# A minibinder meets an RGS domain-containing protein

A tyrosine sits in a short loop between two helices, flanked by acidic residues. It offers a partner both an aromatic ring to lean on and a backbone to hydrogen-bond with. It belongs to our target, an RGS domain-containing protein from Rhabditida.

Here is the target: MSFPVFHSFSRIAGERRRRSAELTIPSGSSQGSSPSPTCHHRLSPNEWTFAFDSMIRSEDGRLAFTDFLKSEYSDENIMFWWAVQQLRSSNANEDEFACQVRQMYDLYIAADSPHAINIDHDTRTEIIDRVEGAASAEPFPEDIYDRAQTHVYRLMEKDCFSRFVHTATYKELAKKLHLPQSFRFNGRTSPL

And here is our starting binder, 64 residues long: MMTEEEAAEAVAKFRRRLESDKYLNHAAVIKRILRAFEPRASEEQLRLLADGLEQVYVDVKFGQ

Folding the sequences together gives this model.
């Protein structure tokens, strides 16, 4: 199986195309997660994660979710997640790998990038030390971005996906991909 | 053609992220929001939006 190279990633990153963000204007109060599904026997955390994972591994799912994340000003997370998928699955030689690592660093890790991902201090510091620190002359480890990738994966799953499943776009996608369409849970206010 | 509704929605989305993601790079997100409105907002509208986004940051991080 071959995966797209880094330039296919910029297709997912998408410039602001002809479509605008949603026009809904909340009252300004903070919002919790949406209600969960009505199934009598619990949708376990594994079932939720399975639905998210199945959606994001589908090309149609990624494209639709990327458009949603753009409307939430959060598409850097899926752009980074996908770039790590491609980095880890590519047959890049050492020079190509290092080039990709440095390009991703400038785009997603550097503090001044408008596409910088939001990760904890320890994870960020570890990456900085590997790319700019005293060990920067060593070959980059293959797993250099794995911890950060897990972070943004969980952030998208916990935050944005809970809202995405209530959109018309997700409902159409779920029919096509045979994904769960109902995640409502009466009275639920806990994180997903 | 930025409407007040679109601007208020963007501000509300930004507040939600600030409240749910304690590691948010708020400056990067503000730049991203302003870039989204550049093609259809006046310079004055962009300044007002930027001021509103910065005020939300201050409110969330240093307010009640």
């Amino acid at each position: 199986m071959s995966f797209p190279v880094f330039h296919s990633f910029s297709r997912i990153a998408g410039e602001r195309r002809r479509r605008s963000a949603e026009l809904t204007i909340p009252s300004g109060s903070s919002q919790g997660s949406s209600p969960s599904p009505t199934c009598h026997h619990r949708l376990s955390p594994n079932e939720w994660t399975f639905a998210f994972d199945s959606m994001i591994r589908s090309e149609d799912g990624r494209l639709a979710f990327t458009d949603f994340l753009k409307s939430e000003y959060s598409d850097e997370n899926i752009m980074f997640w996908w770039a790590v998928q491609q980095l880890r699955s590519s047959n890049a030689n050492e020079d190509e790998f290092a080039c990709q690592v440095r390009q991703m660093y400038d785009l997603y890790i550097a503090a001044d990038s408008p596409h910088a991902i939001n990760i904890d201090h320890d994870t960020r510091t570890e990456i900085i030390d590997r790319v700019e620190g005293a060990a920067s002359a060593e070959p980059f480890p293959e797993d250099i971005y794995d911890r950060a990738q897990t972070h943004v994966y969980r952030l998208m799953e916990k935050d944005c996906f809970s809202r995405f499943v209530h959109t018309a776009t997700y409902k159409e996608l779920a029919k096509k991909l045979h994904l769960p369409q109902s995640f409502r849970f009466n009275g639920r206010t806990s994180p997903l | 053609m930025m409407t007040e509704e679109e601007a208020a929605e963007a501000v509300a989305k930004f507040r939600r992220r600030l409240e749910s993601d304690k590691y948010l790079n708020h400056a990067a997100v503000i730049k991203r929001i302003l870039r989204a409105f550049e093609p259809r907002a006046s310079e004055e509208q962009l300044r007002l939006l930027a001021d509103g986004l910065e005020q939300v940051y201050v409110d969330v991080k240093f307010g009640q």

Every structure and effect we discuss is a model's prediction, plausible but untested.

That tyrosine is the target's Y73. The binder initially surrounds it with A10, K13, R17, R32 and I33, while a binder loop reaches the target's N118. Each variant makes swaps in the best binder so far, which we call the reference.

## D21N+N25V+R35M+F62A

The predicted effect of D21N+N25V+R35M+F62A on target engagement is an improvement. V25 keeps its backbone hydrogen bond to the target's N118 and adds packing against A116. M35 reaches the target's P114, as do binder K31 and R32 in the shifted pose. N21 still rests on target L155, and position 62 stays off the interface. Added nonpolar contact may help, though no single swap can claim the credit. This becomes our reference.

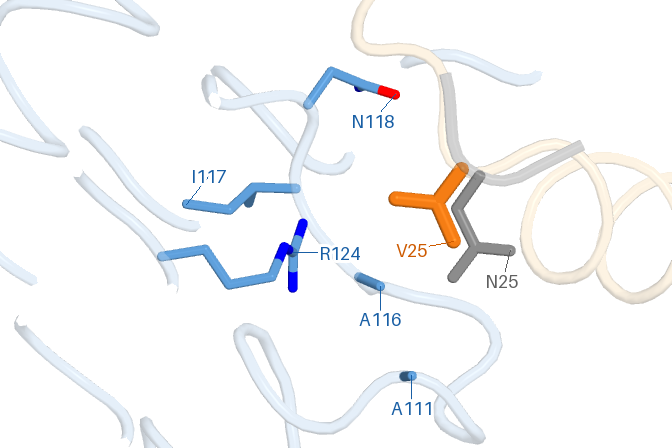
N25V near target A116, I117 and N118, with the old side chain gray, the new one orange and target residues blue. Each close-up shows one of several predicted models, with close polar atoms joined by dashes; the text counts only contacts that most of the models share.

## K13H+L24V+A28V+F37Q

This variant's predicted grip is far looser, and the model cannot place it reliably. In the reference, K13 hydrogen-bonds to the backbone of target S71, which a shorter histidine might not reach. A28 lies against target P114, while L24 and F37 only graze the target. We cannot separate the causes.

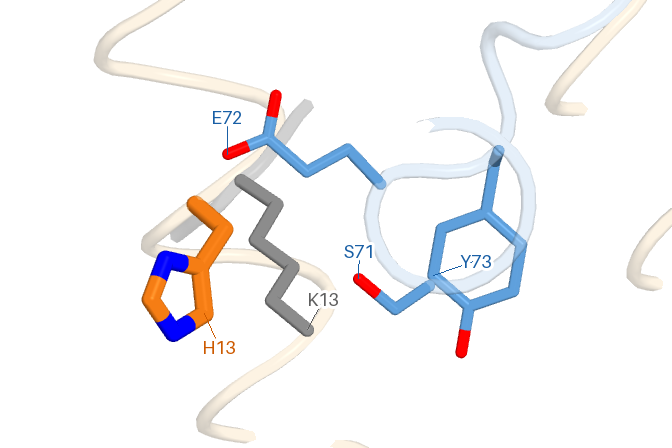
K13H overlaid on the reference pose, near target S71, E72 and Y73.

## R17F+A28E+R32M+F37Y

The expected effect on affinity is strongly detrimental, with no dependable pose. Both replaced arginines form salt bridges with the target's E76 and hydrogen bonds to its Y73 backbone. Phenylalanine and methionine can do neither, a plausible explanation, although the other swaps may contribute.

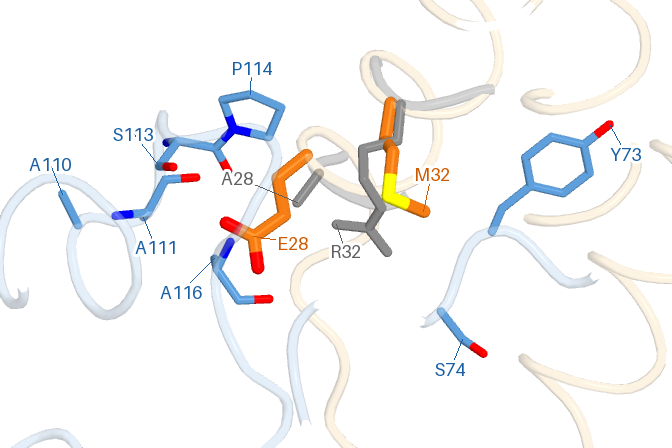
R32M and A28E overlaid on the reference pose, near target Y73, S74 and P114.

## V29A

We classify V29A as strongly affinity-enhancing in the model. Valine only brushes the target's Y73, and alanine has no lasting contact. But the pose shifts: binder K13 settles against Y73, and R17 and N21 gain hydrogen bonds to target N118, while V25 loses its own. Perhaps the smaller side chain lets the binder seat better. We carry V29A forward as the new reference.

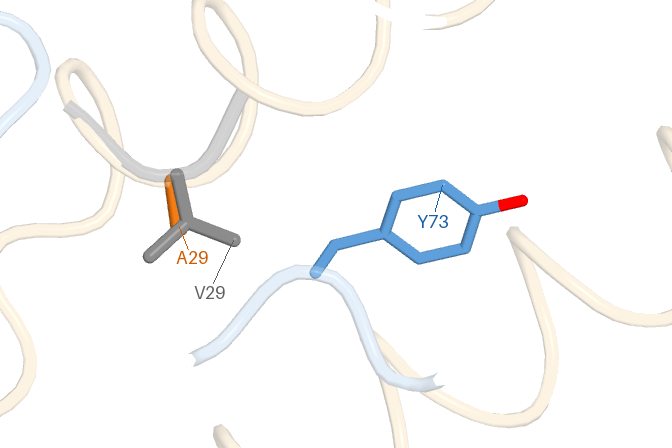
V29A beside target Y73.

## F37H

Placed in the reference, F37H shifts predicted binding very unfavorably, leaving the pose uncertain. F37 now packs against the target's Y73. Histidine keeps a ring but is more polar, suggesting that hydrophobic character matters here.

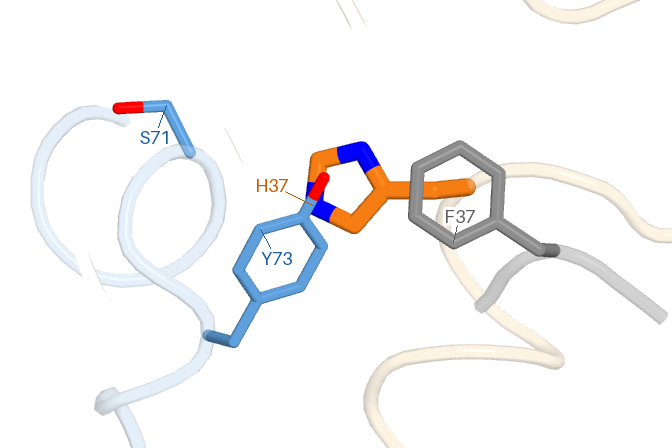
F37H overlaid on the reference pose, near target S71 and Y73.

## N21D+K31Q+R40D+E43D

Modelled engagement is greatly reduced, and no reliable pose emerges. In the reference, N21 hydrogen-bonds to target N118 and K31 lies against target P114; R40 and E43 make no persistent contact. Together the swaps make the binder more negative, which may suit this acidic site poorly.

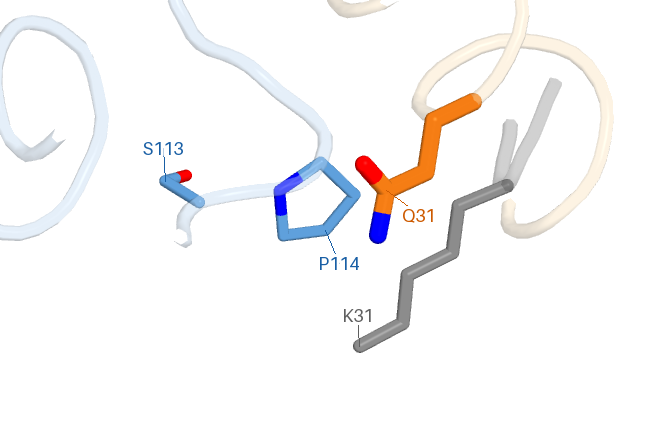
K31Q overlaid on the reference pose, near target S113 and P114.

## V56T

The V56T variant's computed grip is far looser, with no convincing pose. V56 sits in the binder's third helix, off the interface, so contacts do not explain this. A polar hydroxyl might disturb the binder's own packing.

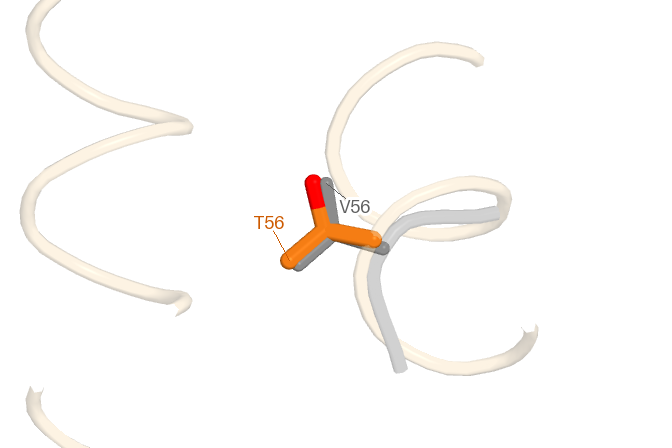
V56T overlaid on the reference pose, with no target residue close enough to draw.

## N21D+F37H+G52E+K61R

The predicted effect on affinity is strongly detrimental. D21 preserves asparagine's contacts, H37 packs on and even hydrogen-bonds to target Y73, and positions 52 and 61 remain off the interface. Yet the pose moves: binder R17 loses target N118, and A28 and K31 leave target P114. A new hydrogen bond does not guarantee a better design.

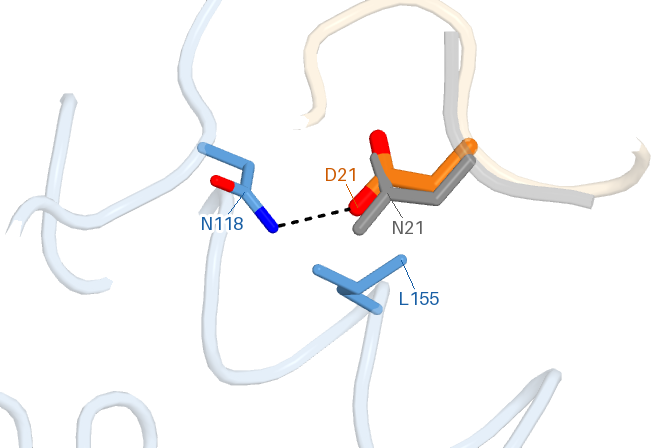
N21D near target N118 and L155.

## R32L

R32L falls in the strongly affinity-reducing class, by prediction, and has no trustworthy pose. In the reference, R32 forms salt bridges with the target's D75 and E76, hydrogen-bonds to H115 and the Y73 backbone, and packs against P114. Leucine offers only packing. This lone swap suggests that arginine's polar network is central.

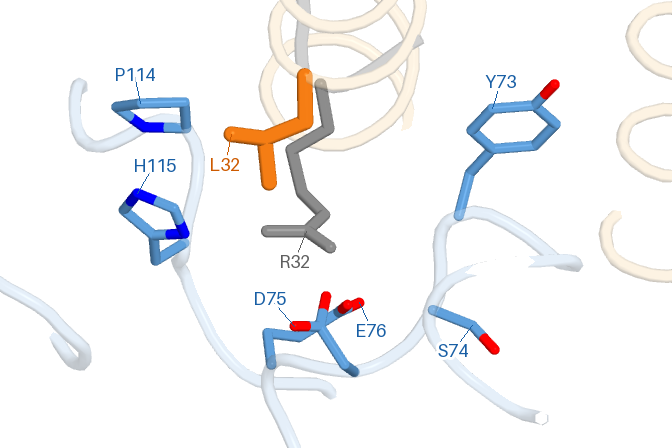
R32L overlaid on the reference pose, near target Y73, D75, E76 and H115.

## A36W

Introducing A36W shifts modelled binding unfavorably, so the reference stays. Both alanine and tryptophan pack against the target's Y73. The larger ring finds no new partner and may crowd the site, though the contacts leave the cause open.

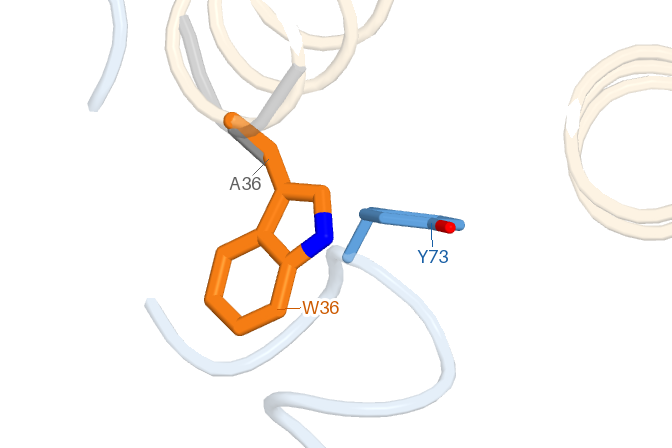
A36W beside target Y73.

## S20V

Predicted engagement with S20V is sharply reduced, and the pose becomes uncertain. Serine only skims the target's D159, so contacts explain little. A branched, nonpolar valine may fit poorly beside that carboxylate or at the end of the binder's first helix.

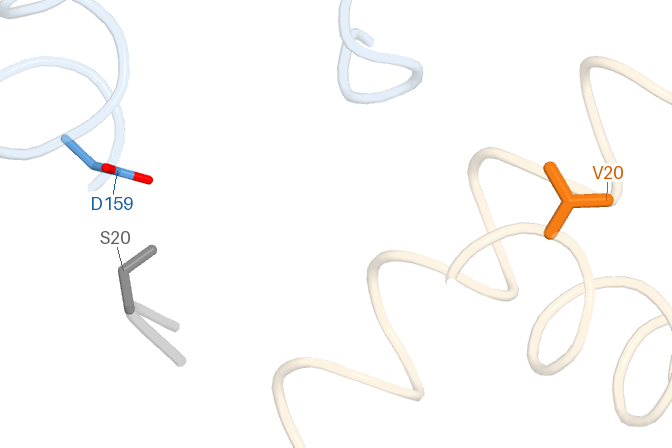
S20V overlaid on the reference pose, near target D159.

## K13M+R16F+L24F+R32K

This variant's expected grip is far looser. M13 still touches target E72 but loses S71 and Y73. F16 gives up the salt bridge to E72 and packs against the target's R17 and R163, while F24, like leucine, just grazes target N118. K32 keeps the salt bridges to target D75 and E76 but loses the hydrogen bond to the Y73 backbone.

As the pose shifts, binder N21 and Y23 leave N118, and binder E9 pairs with the target's R16. Retaining charge at position 32 does not rescue this combination.

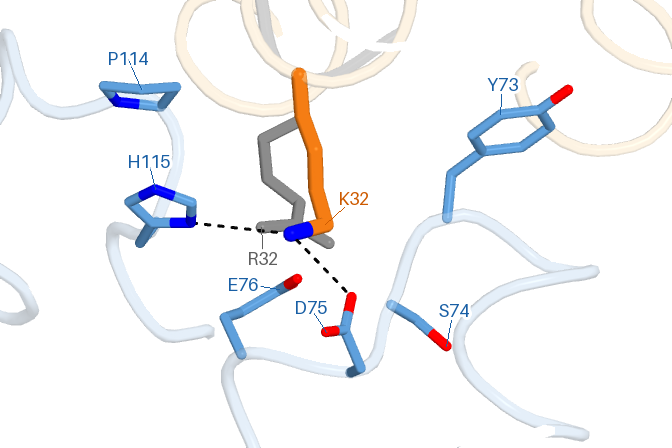
R32K with the reference overlaid on the new pose, near target Y73, D75, E76 and H115.

## R16E+R17Q+R32S+I33F

The computed effect on affinity is heavily detrimental, with no settled pose. These swaps remove the arginines pairing with target E72, D75 and E76, and add bulk beside Y73. E16 might suit the nearby target R163, but it could also repel E72.

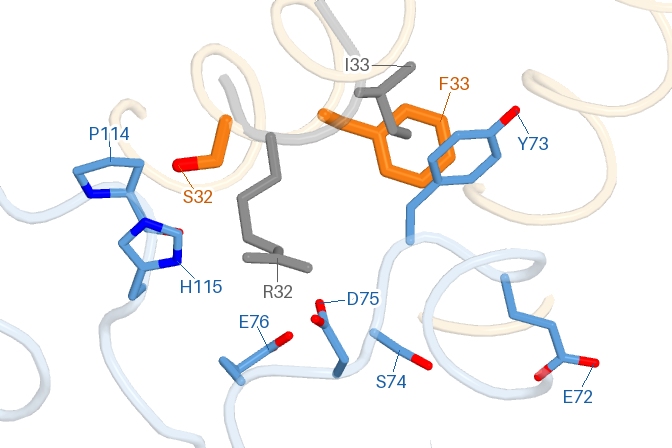
R32S and I33F overlaid on the reference pose, near target Y73, D75 and E76.

## F37L

F37L is classified as roughly affinity-neutral in the model, and we keep the reference. The pose shifts, and leucine only brushes the target's Y73, where phenylalanine packs against it. Set beside F37H, this suggests that being hydrophobic matters more than being aromatic.

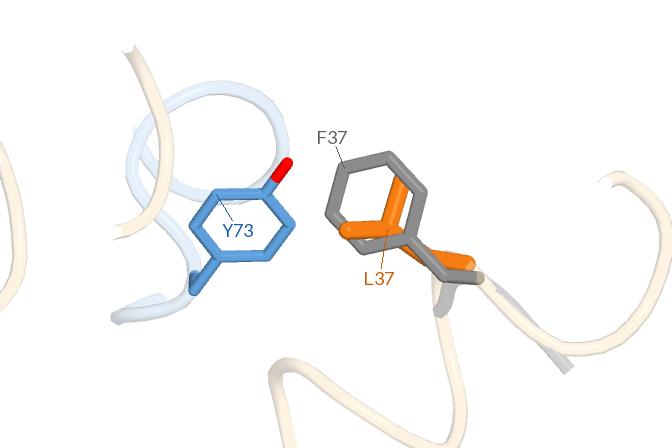
F37L with the reference overlaid on the new pose, beside target Y73.

## A10M+R17M+R32V+M35F

In the reference, these swaps shift predicted binding very unfavorably, leaving no credible pose. M10 and F35 add bulk by target Y73 and P114, respectively, while M17 and V32 cannot form salt bridges with target E76. The loss of R32 alone could account for this.

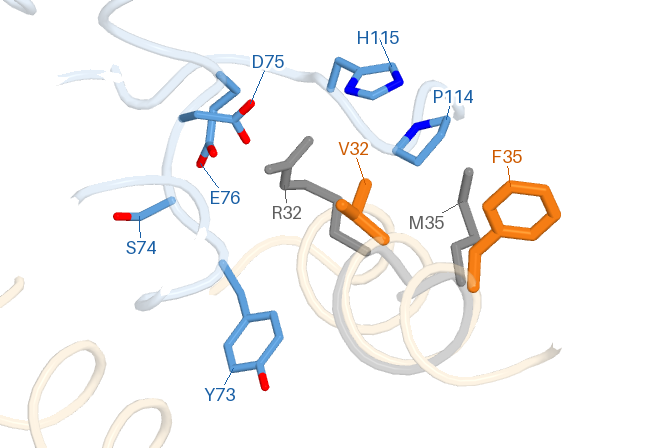
R32V and M35F overlaid on the reference pose, near target Y73, E76 and P114.

## A10W+R17L+L24D+R32M

Modelled engagement is greatly reduced, again without a reliable pose. W10 puts a large ring where alanine meets target Y73, and D24 brings charge near target N118. Both arginines serving target E76 are gone, a likely cause, though we cannot apportion the blame.

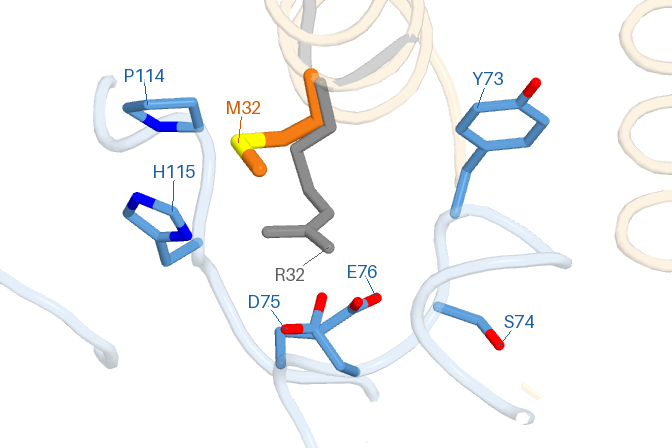
R32M overlaid on the reference pose, near target Y73, D75, E76 and H115.

## What this target wants

Our best design carries D21N+N25V+V29A+R35M+F62A. It has a confidently modelled interface and is predicted to bind far better than the start.

Here is its sequence: MMTEEEAAEAVAKFRRRLESNKYLVHAAAIKRILMAFEPRASEEQLRLLADGLEQVYVDVKAGQ

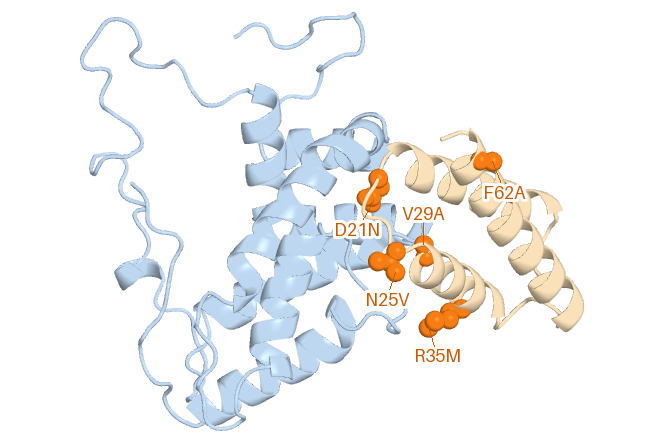
The final complex, with the target pale blue, the binder pale orange and changed side chains as orange spheres.

The predictions favor a positively charged binder face against the target's acidic E72, D75 and E76. Binder R32 has the clearest support. R16 and R17 also form salt bridges, and K13 reaches the backbone of target S71, but these three are only ever swapped in combinations.

Around target Y73, the model favors nonpolar packing of modest size: binder A10 and I33, alanine at 36, and phenylalanine or leucine at 37, with a small alanine nearby at 29. Binder A28, K31 and M35 cover target P114, V25 meets A116, and N21 and Y23 hold N118.

The predictions argue against removing the arginines, putting histidine at 37 or tryptophan at 36. They also favor keeping S20 and V56, a reminder that residues with little or no target contact can still matter.